Reading a minibinder interface, variant by variant

The target is a DUF4376 domain-containing protein from an unclassified Methylomonas.

Target sequence: MRAVEVLSNVVVNAVVVDQLPDGYIASETANIGDLYDGGVFVPNSPSAPITRDPLHAAVDGERSRRWRAGFPVQIGSVIKWFHSDEFSLTQHLGLKDKARDMLAAGGAMTDNITIGGQPVQWSTMDGSSVTISVQVAFDLVSAAGLQQALIFAASQAHKAAIDVAEDLSGYNVMAGWPLVFGE

Starting minibinder: DESSESSSSEARRILEQIIAQAEAALEAYSDYYSKDYDDDGGDSPLLELFKQAFEPALSYFRKYLS

Computed backbone of the complex, before any changes:
Amino acid sequence: MRAVEVLSNVVVNAVVVDQLPDGYIASETANIGDLYDGGVFVPNSPSAPITRDPLHAAVDGERSRRWRAGFPVQIGSVIKWFHSDEFSLTQHLGLKDKARDMLAAGGAMTDNITIGGQPVQWSTMDGSSVTISVQVAFDLVSAAGLQQALIFAASQAHKAAIDVAEDLSGYNVMAGWPLVFGE
Amino acid sequence: DESSESSSSEARRILEQIIAQAEAALEAYSDYYSKDYDDDGGDSPLLELFKQAFEPALSYFRKYLS
Repeated sequence: MRAVEVLSNVVVNAVVVDQLPDGYIASETANIGDLYDGGVFVPNSPSAPITRDPLHAAVDGERSRRWRAGFPVQIGSVIKWFHSDEFSLTQHLGLKDKARDMLAAGGAMTDNITIGGQPVQWSTMDGSSVTISVQVAFDLVSAAGLQQALIFAASQAHKAAIDVAEDLSGYNVMAGWPLVFGE
Repeated sequence: DESSESSSSEARRILEQIIAQAEAALEAYSDYYSKDYDDDGGDSPLLELFKQAFEPALSYFRKYLS
């Protein structure tokens, strides 16, 4: 038979014996650390183990994926999605520098940026082409900045929420991100 | 665990700060675009797209502040 010793309402020992020892209670199921209250054994185990590291890694992966999944820019009355790879972002800064030079030379926000006398055309993520005006060049950099700030904020918010959560079962790492191309 | 409550309070403070910073960024961007596209006090299509994702995001994360 299995028996347990209870001190101050806590199971402190468990033995397998032929006879019930003095001061022991027969129990096939009580574990060391269980509470004994009113003749009933109750688990005194902590909540399920917290597994934060896999969730933090999942957040980092989703941030990286969304960082490269484009950003939306308003072109007139429509939204166009621009590539957010490092090469594209660097070229957007170059367009903005050119736009500043054109304005300083007396140009207008509606003027098209030109190279060799030809308007710059930019391929968007849906395969369409956008003519880059001075206004669009500024809007590219501003919209990319906002998208990146919101992606970063979502990643940091996820990590902080994971750190405060008492129960991580069903935590949704996919919630709360800015939209990306194709969503 | 001896640092559990202190860590939880710090993480909640960080979460509040992140939400406030994201709200401020969106507000600054709204001001940037509303001067060019706002003729009736409505938001630009781009700002509406950001708000479409932002409101559910706030709802999700604020669950961890209460």

Every structure and every effect on binding described here is a computer prediction, not a measurement.

With the starting design as the reference, what happens on changing alanine 25 to leucine in the binder's first helix?

Prediction: The substitution is helpful, and this variant becomes the reference. Alanine only grazes the target's Leu146, whereas leucine rests against both Leu146 and Leu150. The longer nonpolar side chain probably fills space beside this greasy stretch of target helix.

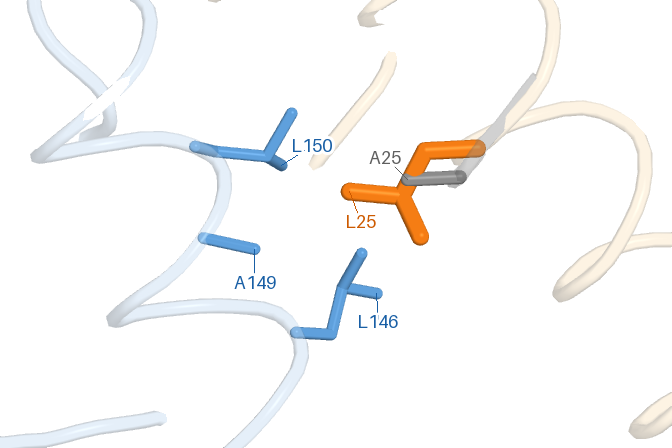
Alanine 25 to leucine near target Leu146, Ala149 and Leu150, with the old side chain gray, the new one orange and target residues blue. Throughout, dashed lines are the polar contacts of just the one model drawn; a bond that most other predictions lack is treated as absent in the text.

What comes of combining tyrosine 32 to phenylalanine in the first helix with leucine 46 to isoleucine, leucine 49 to lysine and phenylalanine 54 to tryptophan in the second?

Prediction: The effect is strongly negative, so the reference stands. Both new rings gain nonpolar contacts, but Ile46 loses the target's Pro72 and a backbone hydrogen bond to Gln74, while Lys49 leaves target Pro72, Trp81 and Leu179. The start of the second helix may be loosening, though no single substitution can be blamed.

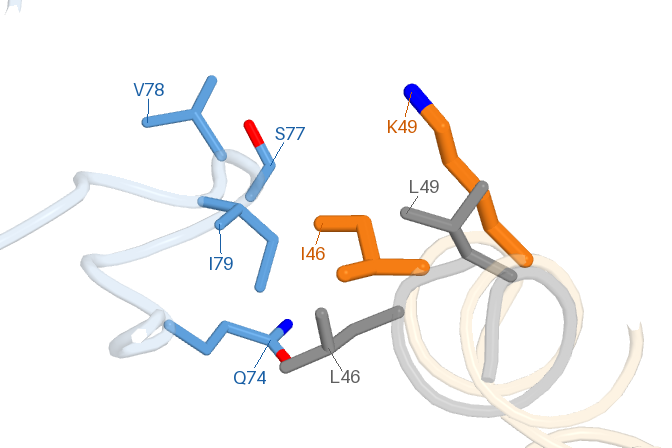
Leucine 46 to isoleucine and leucine 49 to lysine near target Gln74, Ser77, Val78 and Ile79, with the old binder overlaid on the new pose.

How does the binder fare with arginine 12 to histidine, tyrosine 29 to phenylalanine, serine 44 to phenylalanine and tyrosine 60 to leucine?

Prediction: This variant is far inferior by the score. His12 still meets the target's Val164, but the other substitutions give up hydrogen bonds: position 29 to target Ser142, loop position 44 to Gln74, and position 60 to Asn172. In the second helix, Leu60 also loses target Tyr171 and keeps only Ala175. Any of these losses could contribute.

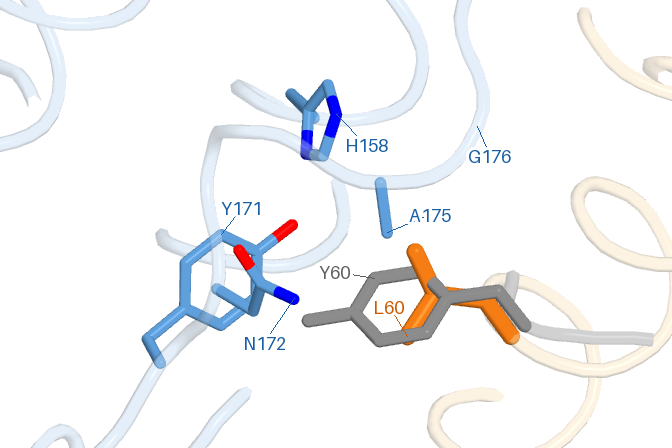
Tyrosine 60 to leucine near target His158, Tyr171, Asn172, Ala175 and Gly176.

What about glutamate 2 to alanine, together with tyrosine 33 to phenylalanine, tyrosine 60 to phenylalanine and tyrosine 64 to phenylalanine?

Prediction: The effect is positive, and all four substitutions enter the new reference. Position 2 stays clear of the target. Phe33 settles against target Ser142 and Ala143, where tyrosine had no lasting contact in the previous reference. Phe60 gives up the hydrogen bond to target Asn172 but keeps its neighbors and adds His158, while Phe64 stays against Ala161, Ala165 and Tyr171. Rings without hydroxyls may suit these largely nonpolar surfaces, but the credit belongs to the group.

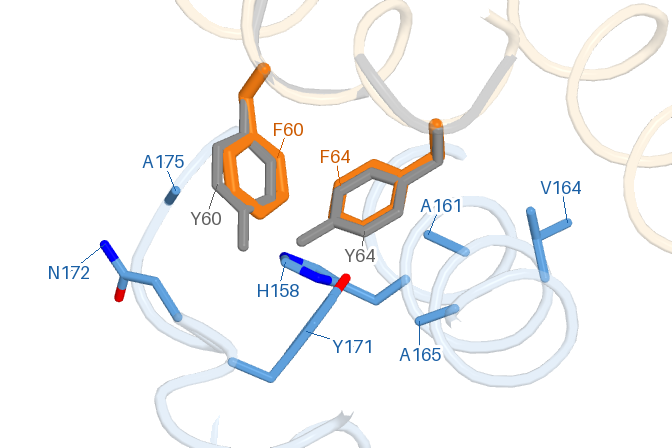
Tyrosine 60 to phenylalanine and tyrosine 64 to phenylalanine near target His158, Ala161, Ala165, Tyr171, Asn172 and Ala175.

What is the effect of arginine 12 to phenylalanine, early in the first helix?

Prediction: It is harmful, and Arg12 stays. Either side chain touches the target's Val164, so the ring finds no new partner, and the binder's neighboring Ala11 loses target Asp163. This spot may be better served by a flexible, polar side chain than by a rigid ring.

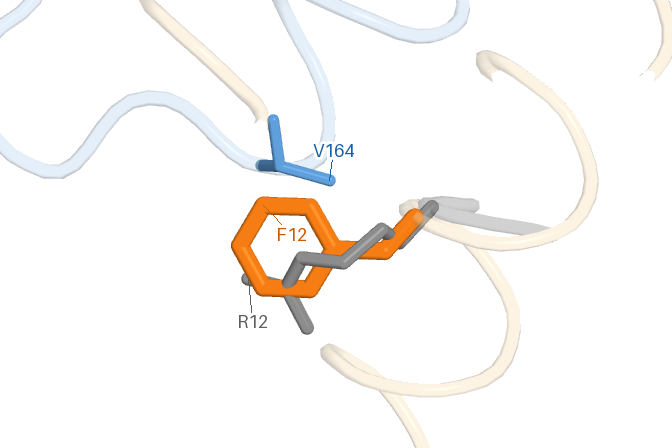
Arginine 12 to phenylalanine beside target Val164.

How does aspartate 36 to leucine, in the loop between the binder's helices, compare?

Prediction: The effect is neutral, and the reference is unchanged. Aspartate sits near the like charge of the target's Asp139. Leucine removes that pairing and touches target Gln135, yet brings no clear benefit, perhaps because water already screens the repulsion.

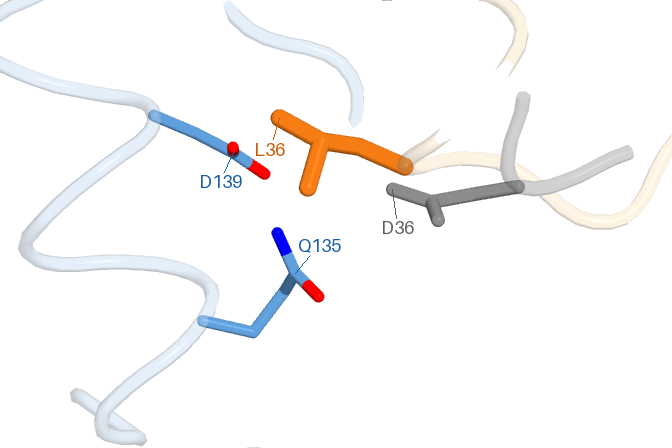
Aspartate 36 to leucine near target Gln135 and Asp139.

What follows from serine 8 to phenylalanine, tyrosine 29 to phenylalanine, phenylalanine 50 to glutamine and phenylalanine 64 to isoleucine?

Prediction: Together they are very harmful. Near the binder's N-terminus, Phe8 gains target Asp163 and Val164, but Phe29 loses Ser142. In the second helix, Gln50 lets go of target Leu146 and Leu150, and Ile64 no longer reaches Ala165 or Tyr171. Removing two rings from nonpolar sites is a plausible cause, although their shares cannot be separated.

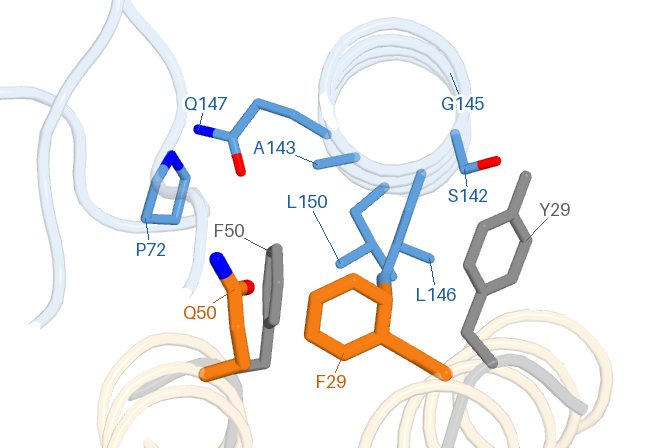
Phenylalanine 50 to glutamine and tyrosine 29 to phenylalanine near target Pro72, Ser142, Leu146, Gln147 and Leu150.

And if isoleucine 18 to valine and leucine 46 to alanine accompany tyrosine 29 to phenylalanine and phenylalanine 50 to glutamine?

Prediction: The variant is inferior by the score. Val18 and Phe29 keep their predecessors' partners. Ala46 stays near the target's Pro72 but loses Ile79 and the backbone hydrogen bond to Gln74. Gln50 forms a hydrogen bond to target Gln147 while again abandoning Leu146 and Leu150. That bond may be poor payment for the nonpolar contact lost.

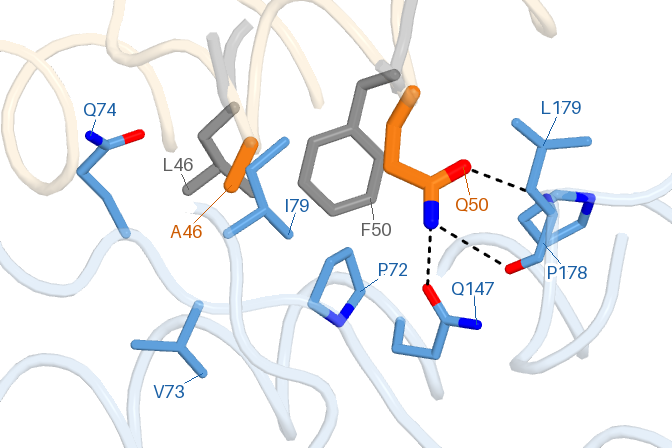
Phenylalanine 50 to glutamine and leucine 46 to alanine near target Pro72, Val73, Gln74, Ile79 and Gln147.

What does isoleucine 18 to valine do alone, midway along the first helix?

Prediction: It is harmless, but with no gain it is not kept. Valine covers the target's Ala153, Gln156 and Ala157 just as isoleucine does, so either branched side chain seems sufficient. The previous variant's decline therefore probably comes from its other substitutions.

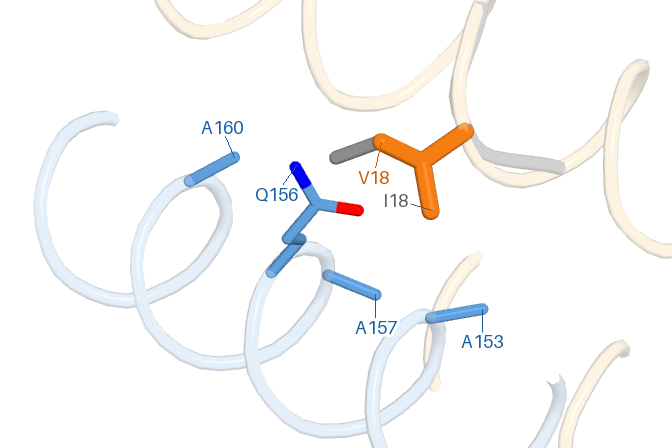
Isoleucine 18 to valine near target Ala153, Gln156, Ala157 and Ala160.

One helical turn earlier, what happens with isoleucine 14 to glutamine?

Prediction: The variant is about level with the reference, which stays. Both side chains merely brush the target's Ala160. With so little contact at stake, a polar replacement apparently costs little.

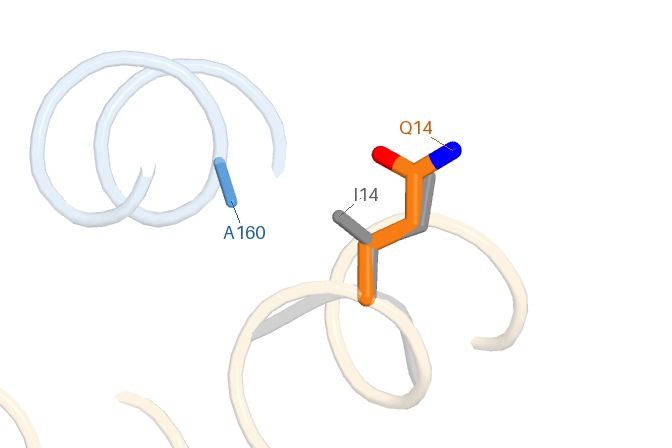
Isoleucine 14 to glutamine beside target Ala160.

How does tyrosine 29 to arginine, late in the first helix, turn out?

Prediction: The effect is negative. Tyrosine lies across the target's Ser142 and Leu146, while arginine keeps only Leu146. Elsewhere, binder Phe33 shifts from target Ala143 to Leu146, and binder Phe54 loses target Leu150. A flexible, charged chain probably fits this helix face less well and unsettles the nearby rings.

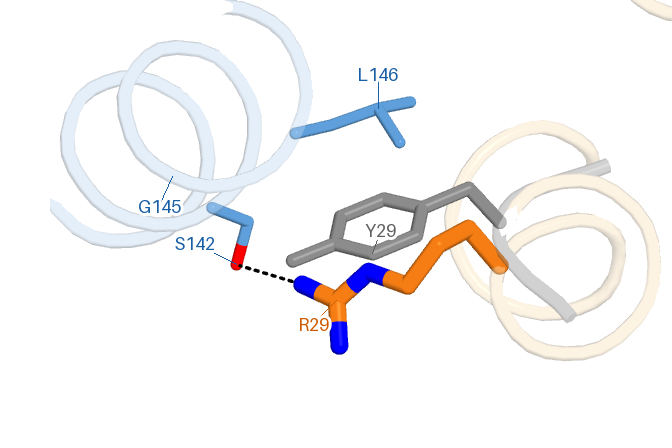
Tyrosine 29 to arginine near target Ser142, Gly145 and Leu146.

What results from proline 45 to lysine, at the start of the second helix?

Prediction: There is no clear effect, so proline remains. Proline leans on the target's Gln74 and Ile79. Lysine keeps Ile79, makes a backbone hydrogen bond to Gln74 and bonds to the backbone of Ser77. Such bonds must compete with water, which may be why they add nothing evident.

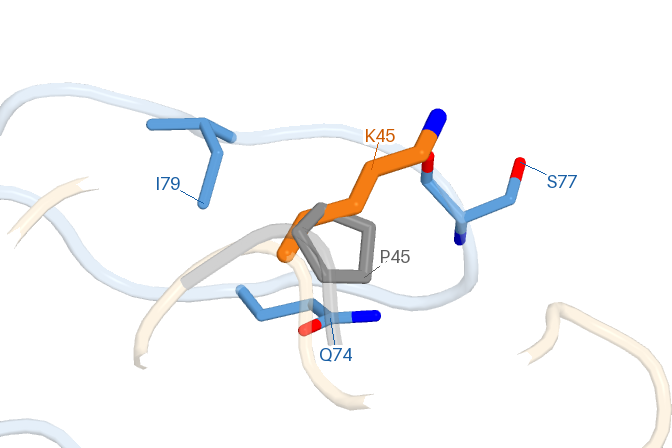
Proline 45 to lysine near target Gln74, Ser77 and Ile79.

What about leucine 49 to lysine, this time by itself?

Prediction: The substitution is harmless, though not adopted. Lysine loses the target's Leu179 but stays against Pro72 and Trp81, presumably through the hydrocarbon part of its chain. Its complete loss of contact in the earlier combination may thus have depended on the surrounding sequence.

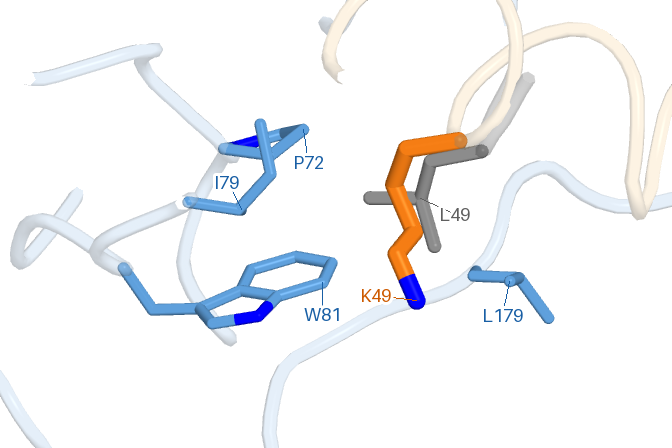
Leucine 49 to lysine near target Pro72, Ile79, Trp81 and Leu179.

Where do tyrosine 29 to threonine, tyrosine 32 to histidine, phenylalanine 33 to aspartate and leucine 49 to tyrosine leave the design?

Prediction: By the score it is greatly inferior. Tyr49 keeps leucine's partners and adds the target's Ile79, but the end of the first helix loses most of its hold. Thr29 retains only target Leu146, His32 gives up Ser142 and a hydrogen bond to Asp139, and Asp33 leaves Ser142 and Ala143. Dismantling this aromatic cluster is the likeliest explanation, though the substitutions are not tested separately.

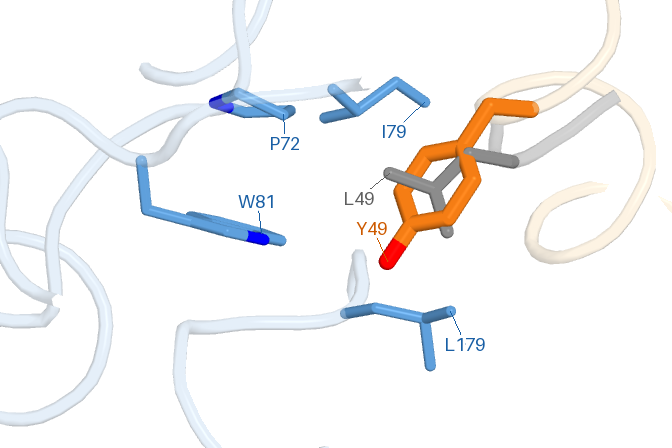
Leucine 49 to tyrosine near target Pro72, Ile79, Trp81 and Leu179.

What is the outcome of phenylalanine 60 to aspartate, late in the second helix?

Prediction: This single substitution is severely harmful. The ring nestles among the target's His158, Tyr171, Asn172 and Ala175, whereas aspartate only skims Ala175. Binder Pro45, Leu49 and Phe61 each lose a contact too. A short, charged side chain seems unable to fill a site that helps seat the whole helix.

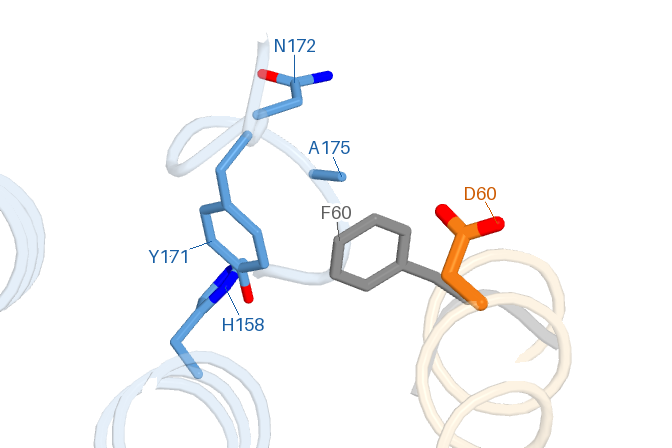
Phenylalanine 60 to aspartate near target His158, Tyr171, Asn172 and Ala175.

How do arginine 12 to glutamate, tyrosine 37 to phenylalanine, phenylalanine 50 to tryptophan and glutamine 52 to phenylalanine work together?

Prediction: The net effect is neutral, and none is carried forward. Glu12 still meets the target's Val164, and in the loop Phe37 exchanges a hydrogen bond to target Gln74 for contact with Gln135. Trp50 keeps the old ring's partners, adds target Ala143 and hydrogen bonds to Gln147, while Phe52 lies against Leu179. The added contacts do not explain the flat result, and gains and losses may cancel.

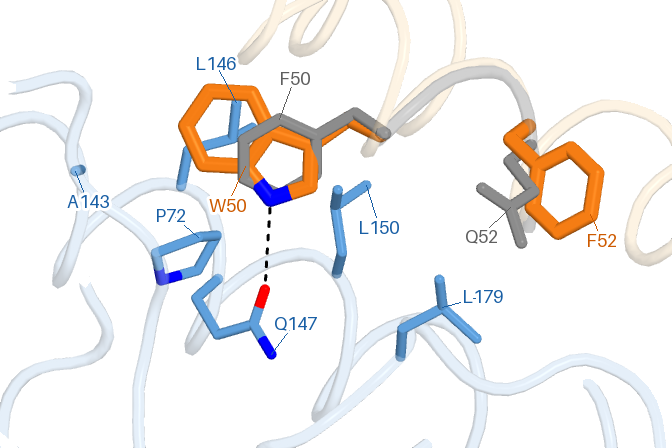
Phenylalanine 50 to tryptophan and glutamine 52 to phenylalanine near target Pro72, Ala143, Leu146, Gln147, Leu150 and Leu179.

What does serine 30 to glutamate do in the first helix?

Prediction: It makes no real difference, and serine stays. Neither side chain has a lasting contact with the target, so the new charge presumably sits in water.

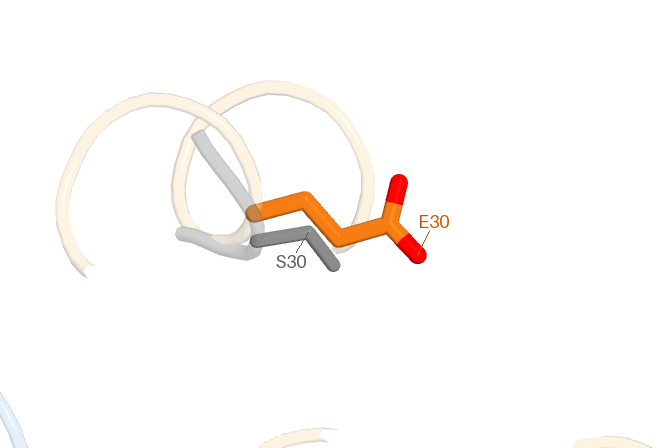
Serine 30 to glutamate, with no target residue near enough to draw.

The best design overall carries alanine 25 to leucine, glutamate 2 to alanine, and phenylalanine in place of tyrosines 33, 60 and 64. It is predicted to be far superior to the start, with a confidently modelled interface.

Final minibinder: DASSESSSSEARRILEQIIAQAEALLEAYSDYFSKDYDDDGGDSPLLELFKQAFEPALSFFRKFLS

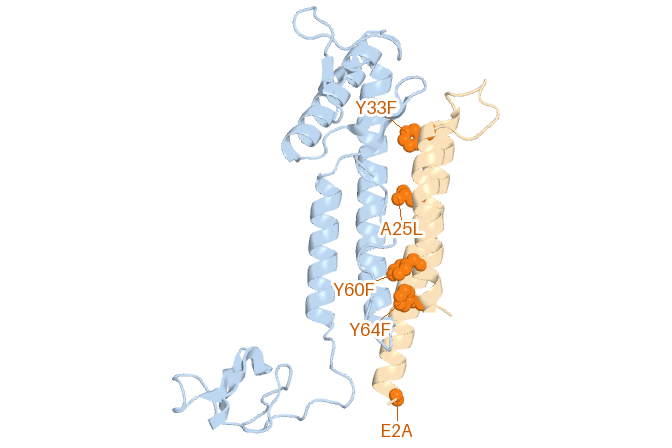
The final complex, with the target pale blue, the binder pale orange and the side chains that differ from the start as orange spheres.

For this target, the predictions favor a broad, largely nonpolar face spread over both binder helices. On the first, they favor leucine at 25 against target Leu146, and the aromatic group of Tyr29, Tyr32 and Phe33 around target Ser142. Binder Leu15 and either isoleucine or valine at 18 cover the alanine-rich surface around target Ala157.

On the second helix, the clearest preference is for a ring at 60, beside target His158 and Tyr171. Combined substitutions also point, less certainly, to leucine at 46 against target Pro72 and Ile79, a large aromatic at 50 against Leu146 and Leu150, and phenylalanine at 64 against Ala161 and Tyr171. Binder positions 14, 30, 36, 45 and 49 tolerate the single substitutions tried.

The predictions argue against aspartate at binder position 60, arginine at 29 and phenylalanine at 12, and more generally against trading well-seated rings for smaller or polar side chains. They give little reason to chase extra hydrogen bonds, especially at the expense of nonpolar contact.